# Substitutions in a minibinder against a Campylobacter jejuni deaminase domain protein

A surface that mixes greasy and charged side chains poses a chemical problem: a binder must bury the former while leaving the latter solvated or paired. On the CMP/dCMP-type deaminase domain-containing protein of Campylobacter jejuni, such a site spans helices, strands and loops, and a 63-residue minibinder meets it with two helices and their connecting loop. All structures and outcomes here are computed predictions, not measurements.

Target sequence: MGMKVKKYIKTFMSMAHSISTHSTANNCKVGSLLLDPTGTRVLCMGYNGTVSGTDNSCEDKGWICKECRWKSFTPDKPDECSHCGSTNLEGRMITRPTVVHAEQNVICFCAKNGIATEDCILVVTHSPCSECAKLIAQAGVKTVIYETLYKNDDKGISFLNKCGVKCYALSQVELEEIQFNNKENNKEVDSCR

Starting binder: NILEDMRDLLEMVEYNMQFFMRYAGGGMSPEEKEAIFEVFQEEIEMLMKEMEELEKEEEEEQQ

Computed backbone of the complex, before any changes:
């Protein structure tokens, strides 16, 4: 079964990219699939977007502090950052805090439909942020496979590893022998977390 | 061997499409169902196109 996951993972990641094109987010389109513990069944797909039944605009004009990265959603430029006092603020279209991440939408879909997430494999186009990492770990997901390290930030991945969730970049899965639901011809190994 | 692997991938995608569309729950909007169905269809089309290209290459190499 682990050999089939390695064989299939490029196709699953291609599908994650495909579903991501349905996102109305302009800053970043993220797609995700949840696979069953065998890595062969697609349980759910999701992409980042606004809550169902609300306005589908994912960005608002705002201000980012270039010193501490604090975000303000105000129409006029603030005199200074409310967090650190810096005047070095950049105006741009900022992802709204009400946008639900692809990983969150996948987990919530499973909750709404009675789909167990324990021991499942999450495929995602971009590495999870720290907020998503908490939910992924608490949902009992065992493995995360991501393609791109989002904004060179590995905090979500680091947290997941500490929780015993196995995290792999797509390139690691393609180049290395990685065992899911280990059968390795002989026996299952659950100690690799 | 490459063509056999691609047939296996195609069967995997087709199986997942049939299963998902048959058993997808009532919490999914029509728009979500259509988006997911489109993802499956696009992947099937890509795999079939790539298989056709490889078959043509093999035929040309045998000449």
């Amino acid at each position: 079964m682990g050999m089939k996951v390695k064989k299939y993972i490029k196709t699953f990641m291609s599908m994650a990219h495909s579903i991501s094109t349905h996102s109305t987010a302009n800053n970043c389109k993220v797609g995700s699939l949840l696979l069953d513990p065998t890595g062969t069944r697609v349980l759910c797909m999701g992409y980042n977007g606004t809550v169902s039944g609300t306005d589908n605009s994912c960005e608002d004009k705002g201000w980012i502090c270039k010193e501490c990265r604090w975000k303000s959603f105000t129409p006029d430029k603030p005199d200074e950052c409310s967090h650190c006092g810096s005047t070095n603020l950049e105006g741009r279209m900022i992802t709204r805090p009400t946008v639900v991440h692809a990983e969150q939408n996948v987990i919530c879909f499973c909750a709404k439909n009675g789909i167990a997430t324990e021991d499942c494999i999450l495929v995602v186009t971009h590495s999870p942020c720290s907020e998503c990492a908490k939910l992924i770990a608490q949902a009992g997901v065992k493995t995360v496979i991501y393609e791109t390290l989002y904004k060179n930030d590995d905090k979500g991945i680091s947290f997941l590893n500490k929780c015993g969730v196995k995290c792999y970049a797509l390139s690691q899965v393609e180049l290395e022998e990685i065992q899911f639901n280990n059968k390795e011809n002989n026996k299952e190994v659950d100690s690799c977390r | 061997n490459i063509l056999e692997d691609m047939r296996d991938l195609l069967e995997m995608v087709e199986y997942n499409m049939q299963f998902f569309m048959r058993y997808a729950g009532g919490g999914m909007s029509p728009e979500e169902k259509e988006a997911i169905f489109e993802v499956f269809q696009e992947e099937i089309e890509m795999l079939m196109k790539e298989m056709e290209e490889l078959e043509k290459e093999e035929e040309e190499e045998q000449q």

Each trial alters the parent sequence, the best design so far. Substitutions come in groups, so individual effects can only be inferred. Target residues are always identified as such; all others are the binder's.

## F20L + E32S + E43A

F20, in helix 1, rests on target L43 and C44. In helix 2, E32 has no steady partner, while E43 lies against target T11 and M15 and hydrogen-bonds to target S14. Predicted binding after these substitutions is greatly reduced.

L20 only grazes target L43, S32 remains unengaged, and A43 keeps only target M15. E38 gains a hydrogen bond to target H22, but D8 loses its salt bridge to target K7. The smaller side chains probably leave the interface underfilled.

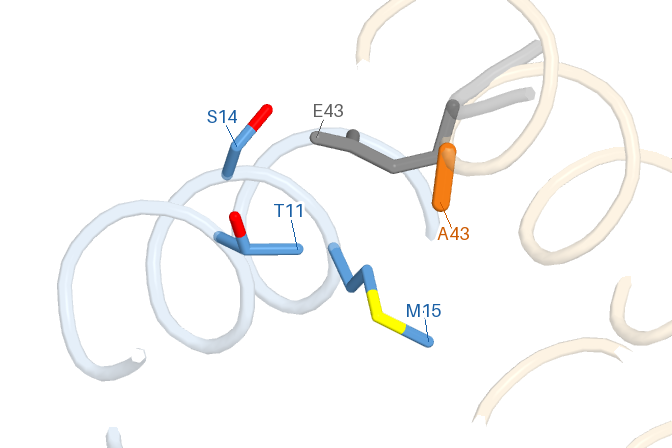
E43A near target T11, S14 and M15, with the old side chain gray, the new one orange and target residues blue. These views use one predicted model apiece and draw its polar contacts as dashes; the text follows the consensus of the predictions, so the two can differ.

## Y15W + N16E + A35L

In helix 1, Y15 hydrogen-bonds to target R41, and N16 to the backbone of target T40 and V42. A35, in helix 2, touches target H22. Relative to the parent sequence, predicted binding deteriorates sharply.

W15 hardly reaches target R41. E16 forms a salt bridge with that arginine but gives up the backbone bonds, plausibly because a carboxylate cannot donate hydrogen bonds as an amide does. L35 extends to target I19 and Y47 without rescuing the variant.

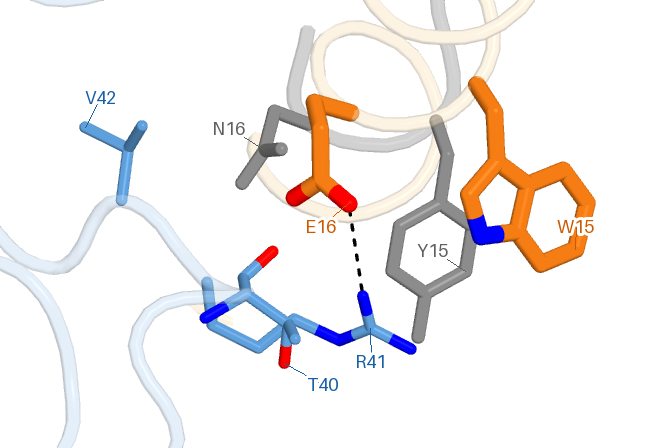
N16E and Y15W beside target T40, R41 and V42.

## G26T + I36F + E38Q + V39N

Loop residue G26 brushes target N113, and E38 brushes target H22. I36 contacts target M45, while V39 nestles among target M15, S18, I19 and M45. The binder bearing these substitutions is predicted to stick far worse than the parent sequence.

No reliable bound arrangement emerges. One likely cost is placing the polar amide of N39 in largely hydrophobic surroundings.

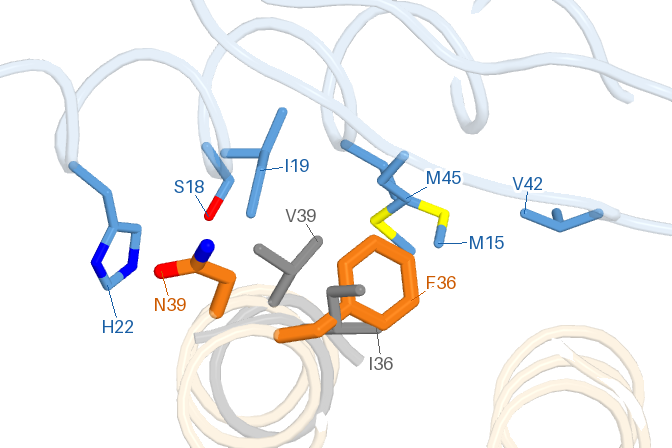
V39N and I36F, overlaid on the parent's pose, with target M15, S18, I19, H22, V42 and M45.

## F20L + G27D + E38D + E42Y

F20 covers target L43 and C44, and E38 skims target H22. The G27 backbone hydrogen-bonds to target N113, and E42 to target S18. Given these substitutions, the binder is expected to bind much more weakly.

Its placement is uncertain, so new contacts cannot be assigned. Losing glycine may strain the loop, and the F20 ring is again absent.

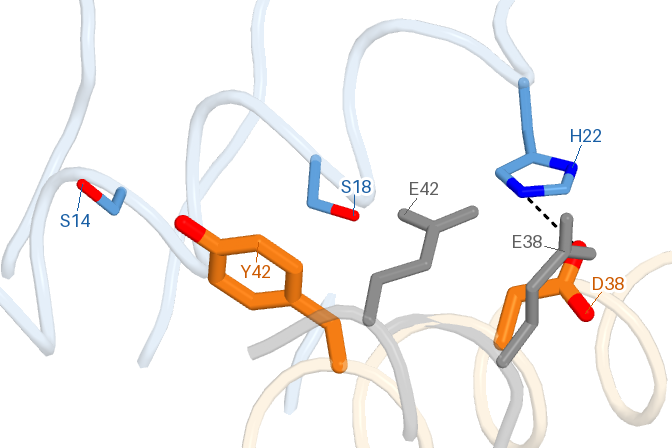
E42Y and E38D near target S14, S18 and H22.

## D8N + F19A + V39A

In helix 1, D8 pairs with target K7 and F19 leans on target R41; V39 fills the hollow around target M15 and I19. What these substitutions produce is much weaker predicted binding.

Neutral N8 forfeits the salt bridge, A19 has no steady contact, and A39 scarcely reaches the hollow's walls. The binder shifts, and E50 now pairs with target K7. Removing both charge and bulk probably loosens the original fit.

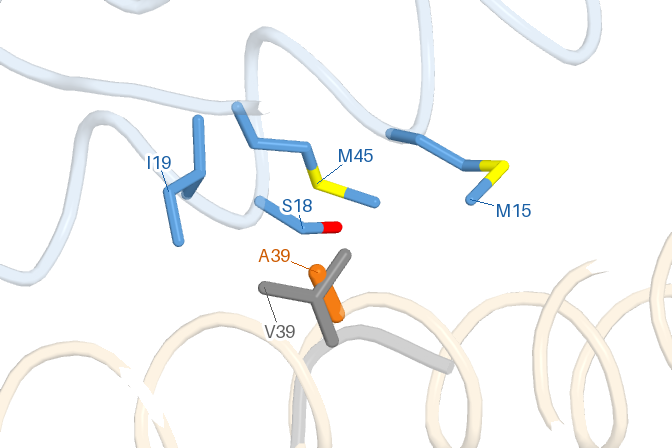
V39A among target M15, S18, I19 and M45.

## L9T + E32F + A35I

L9, in helix 1, touches target Y8, E32 is unengaged, and A35 meets target H22. In this variant, predicted recognition of the target is better, and it becomes the parent sequence.

T9 contacts target Y8 and T11, although M12 loses the latter. F32 lies on target I19 and Y47, and I35 on target I19 and H22. Together they plausibly extend the hydrophobic seal of helix 2, but no substitution is tested alone.

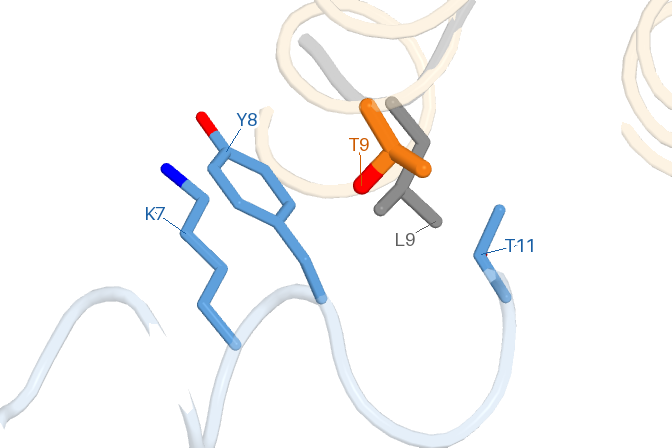
L9T beside target K7, Y8 and T11.

## D5S + M12N + I35L

In the current parent, D5 forms a salt bridge with target K7, M12 lies against target Y8 and F12, and I35 covers target I19 and H22. Computed binding after these substitutions drops steeply.

No dependable complex is predicted. S5 removes a charge partner, and N12 offers a polar group to aromatic rings; either could matter more than the conservative change at 35.

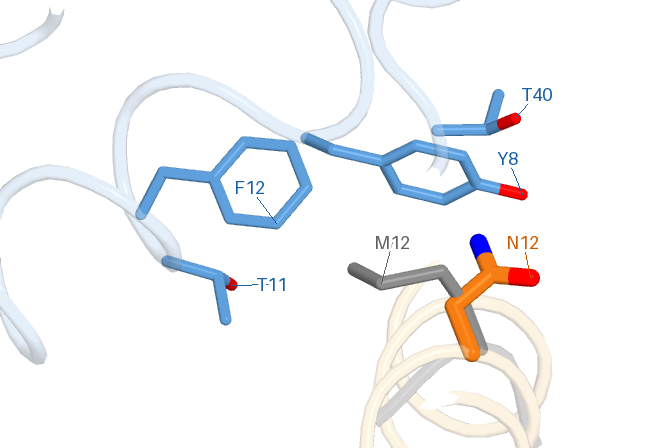
M12N, overlaid on the parent's pose, with target Y8, T11, F12 and T40.

## M28E + F32W + V39Y

Loop residue M28 contacts target F109, F32 covers target I19 and Y47, and V39 occupies its hollow. Against the parent sequence, modelled binding worsens greatly.

The binder finds no convincing placement. Tyrosine may be too large for a space that fits valine, and E28 would bring charge to a nonpolar contact.

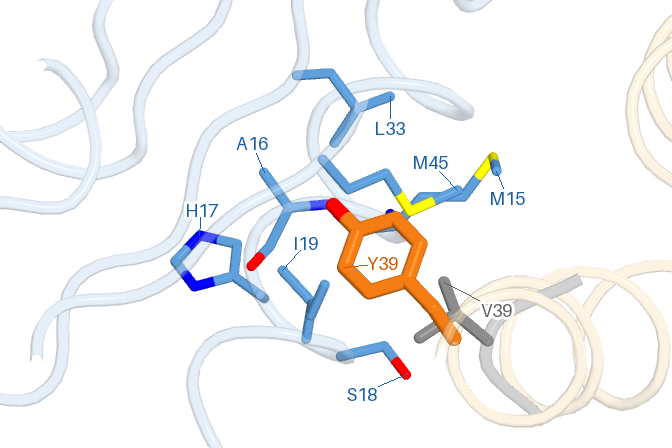
V39Y, overlaid on the parent's pose, with target M15, A16, H17, S18, I19, L33 and M45.

## V13A + N16V + F20L

Along helix 1, V13 grazes target T11, N16 bonds to the backbone of target T40 and V42, and F20 spans target V42, L43 and C44. The binder carrying these substitutions is predicted to hold the target far less well.

The bound geometry is unresolved. Valine's side chain cannot hydrogen-bond, which probably compounds the reduced bulk at 20.

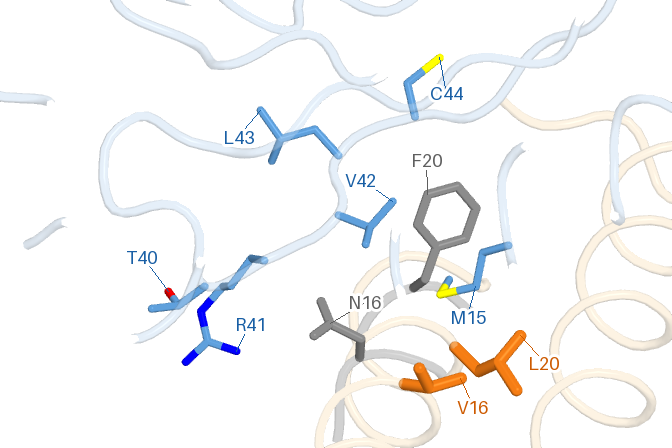
N16V and F20L with target M15, T40, R41, V42, L43 and C44.

## N16E + M28A + E43D

N16 grips the backbone of target T40 and V42, M28 meets target F109, and E43 reaches target T11, S14 and M15. With these substitutions, the binder is expected to bind far worse.

No trustworthy pose results. Position 16 again loses its donor, while the shorter A28 and D43 may fall short of their partners.

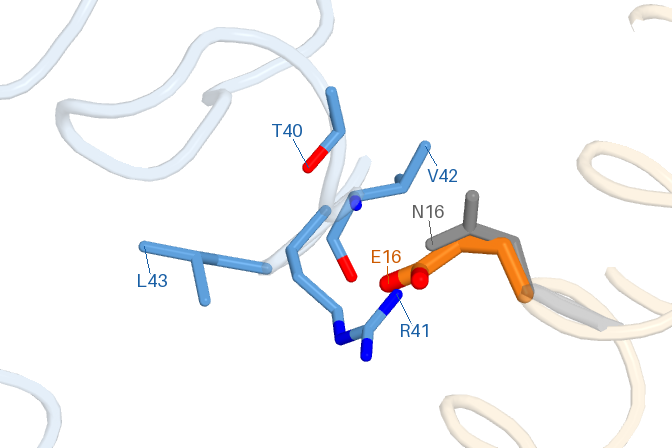
N16E, overlaid on the parent's pose, with target T40, R41, V42 and L43.

## D8G + F32K + F40Y + L47F

D8 pairs with target K7. In helix 2, F32 covers target I19 and Y47, F40 contacts target M15 and M45, and L47 skims target T11. These substitutions produce weaker predicted binding.

Y40 retains both methionines and F47 settles on target T11, but G8 loses the salt bridge and K32 has no lasting partner. The G27 hydrogen bond to target N113 also disappears, as does some packing by Y15 and N16. The losses at 8 and 32 seem the likeliest causes.

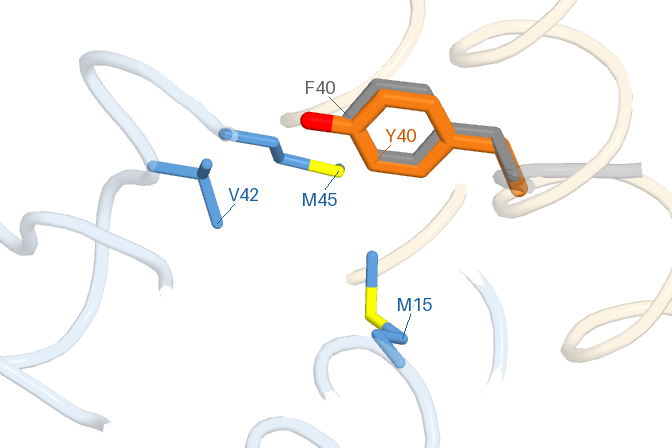
F40Y near target M15, V42 and M45.

## M12F + F20G + M28V

M12 touches target Y8 and F12, F20 spans target V42 to C44, and M28 meets target F109. In this variant, predicted recognition is far poorer.

The complex cannot be modelled with confidence. Glycine at 20 removes the packing side chain and may destabilize helix 1, while a rigid ring at 12 may crowd the target's aromatics.

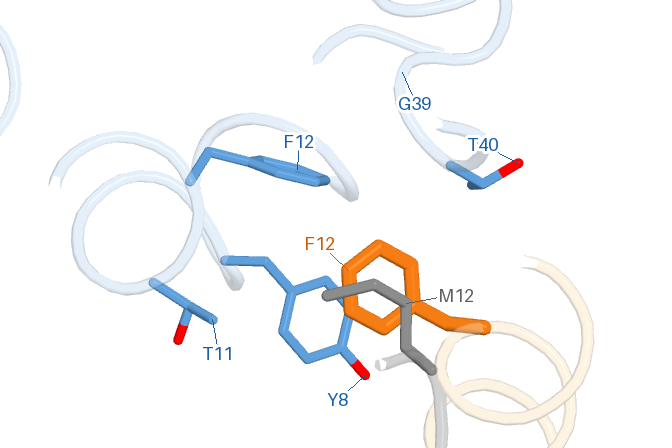
M12F beside target Y8, T11, F12, G39 and T40.

## T9F + N16W + E38T + E43V

T9 contacts target Y8 and T11, N16 bonds to the backbone of target T40 and V42, E38 brushes target H22, and E43 reaches target T11, S14 and M15. Predicted binding after these substitutions is much reduced.

F9 adds target F12, and W16 spreads over target T40 to V42, keeping the backbone bond only to target T40. T38 is unengaged, and V43 retains only target M15. M12 exchanges the target's aromatics for target T40, and the D8 salt bridge breaks, suggesting that the new rings displace useful contacts.

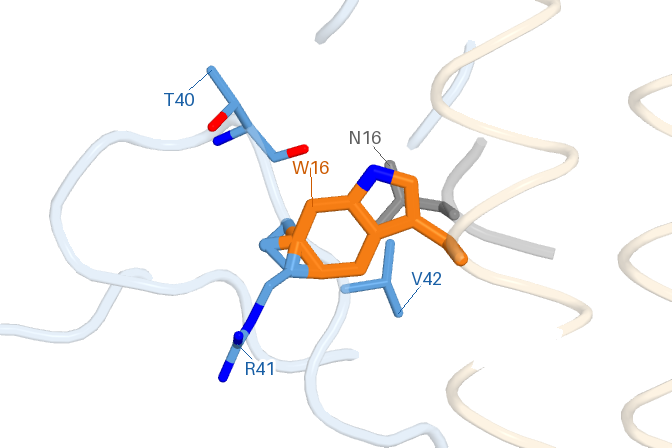
N16W against target T40, R41 and V42.

## D8M + M12T + E43W

D8 pairs with target K7, M12 rests on target Y8 and F12, and E43 lies across target T11, S14 and M15. Relative to the parent sequence, computed binding declines severely.

No clear binding mode appears. M8 cannot form a salt bridge, T12 may be too short and polar, and W43 may be too bulky.

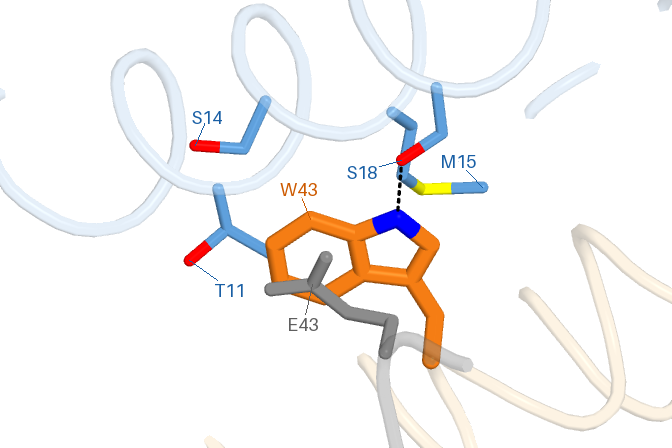
E43W near target T11, S14, M15 and S18.

## M12L + Y15D + A24L + E43M

M12 contacts target Y8 and F12, Y15 hydrogen-bonds to target R41, and A24, in helix 1, has no steady partner. E43 touches target T11 and M15 and bonds to target S14. The binder bearing these substitutions is predicted to stick better and becomes the parent sequence.

L12 keeps both aromatics and adds target T40, while L24 reaches target L43. D15 forms a salt bridge with target R41, to which N16 now also hydrogen-bonds. M43 retains the packing without the bond to target S14, so reach may matter more there than polarity. The gain plausibly combines charge pairing with added nonpolar contact.

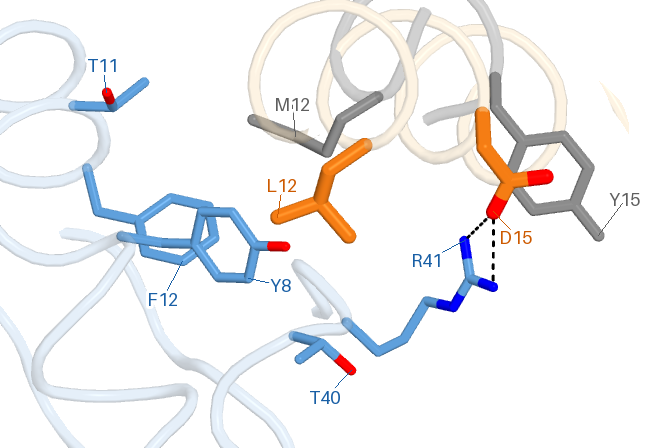
M12L and Y15D with target Y8, T11, F12, T40 and R41.

## D5E + T9V + L12K + F19A

D5 pairs with target K7, T9 touches target Y8 and T11, L12 contacts target Y8, F12 and T40, and F19 leans on target R41. Given these substitutions, the binder is expected to bind much worse.

E5 disengages, V9 moves to target K7 and Y8, and K12 and A19 merely graze target Y8 and R41, respectively. D8 and D15 lose their salt bridges, and N16 its bond to target T40, although L24 gains target F109 and I115. Lysine in a hydrophobic position probably helps unseat helix 1.

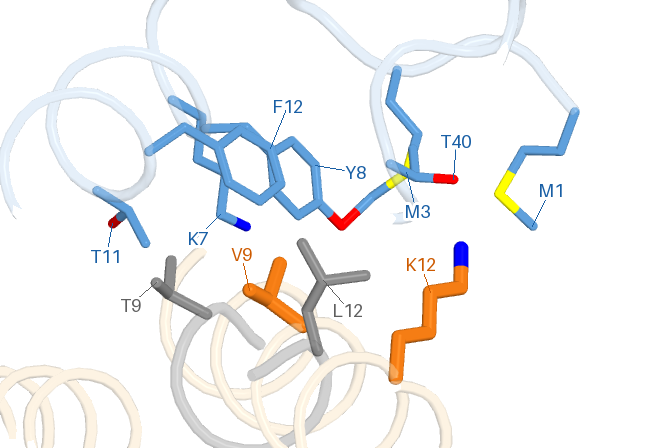
L12K and T9V with target M1, M3, K7, Y8, T11, F12 and T40.

## What the target wants from a binder

The best design carries L9T + E32F + A35I and M12L + Y15D + A24L + E43M. Its interface is confidently modelled, and its predicted binding far exceeds that of the start.

Final binder: NILEDMRDTLELVEDNMQFFMRYLGGGMSPEFKEIIFEVFQEMIEMLMKEMEELEKEEEEEQQ

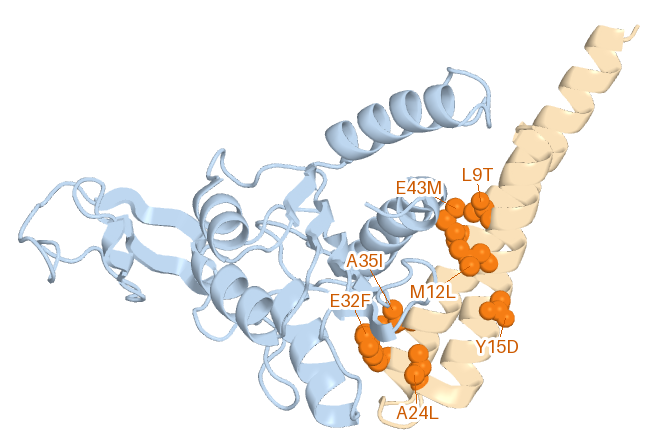
The final complex, with the target pale blue, the binder pale orange and side chains differing from the start as orange spheres.

On helix 1, the predictions favor aspartates at 5 and 8 for target K7 and at 15 for target R41, with asparagine at 16 for the backbone of target T40 and V42. Around these sit threonine at 9, a medium aliphatic residue at 12 for target Y8 and F12, phenylalanines at 19 and 20, and leucine at 24. In the loop, M28 covers target F109.

On helix 2, they favor a hydrophobic face over target M15, I19, M45 and Y47: F32, I35, I36, a compact V39, F40 and a long, flexible M43, with E42 bonding to target S18.

They disfavor groups of substitutions that remove the acids facing target K7, replace N16, shrink F20 or M28, put polar residues at 12, resize V39, or shorten position 43. Added contacts alone are no guide, since they can displace those already holding the helices in place.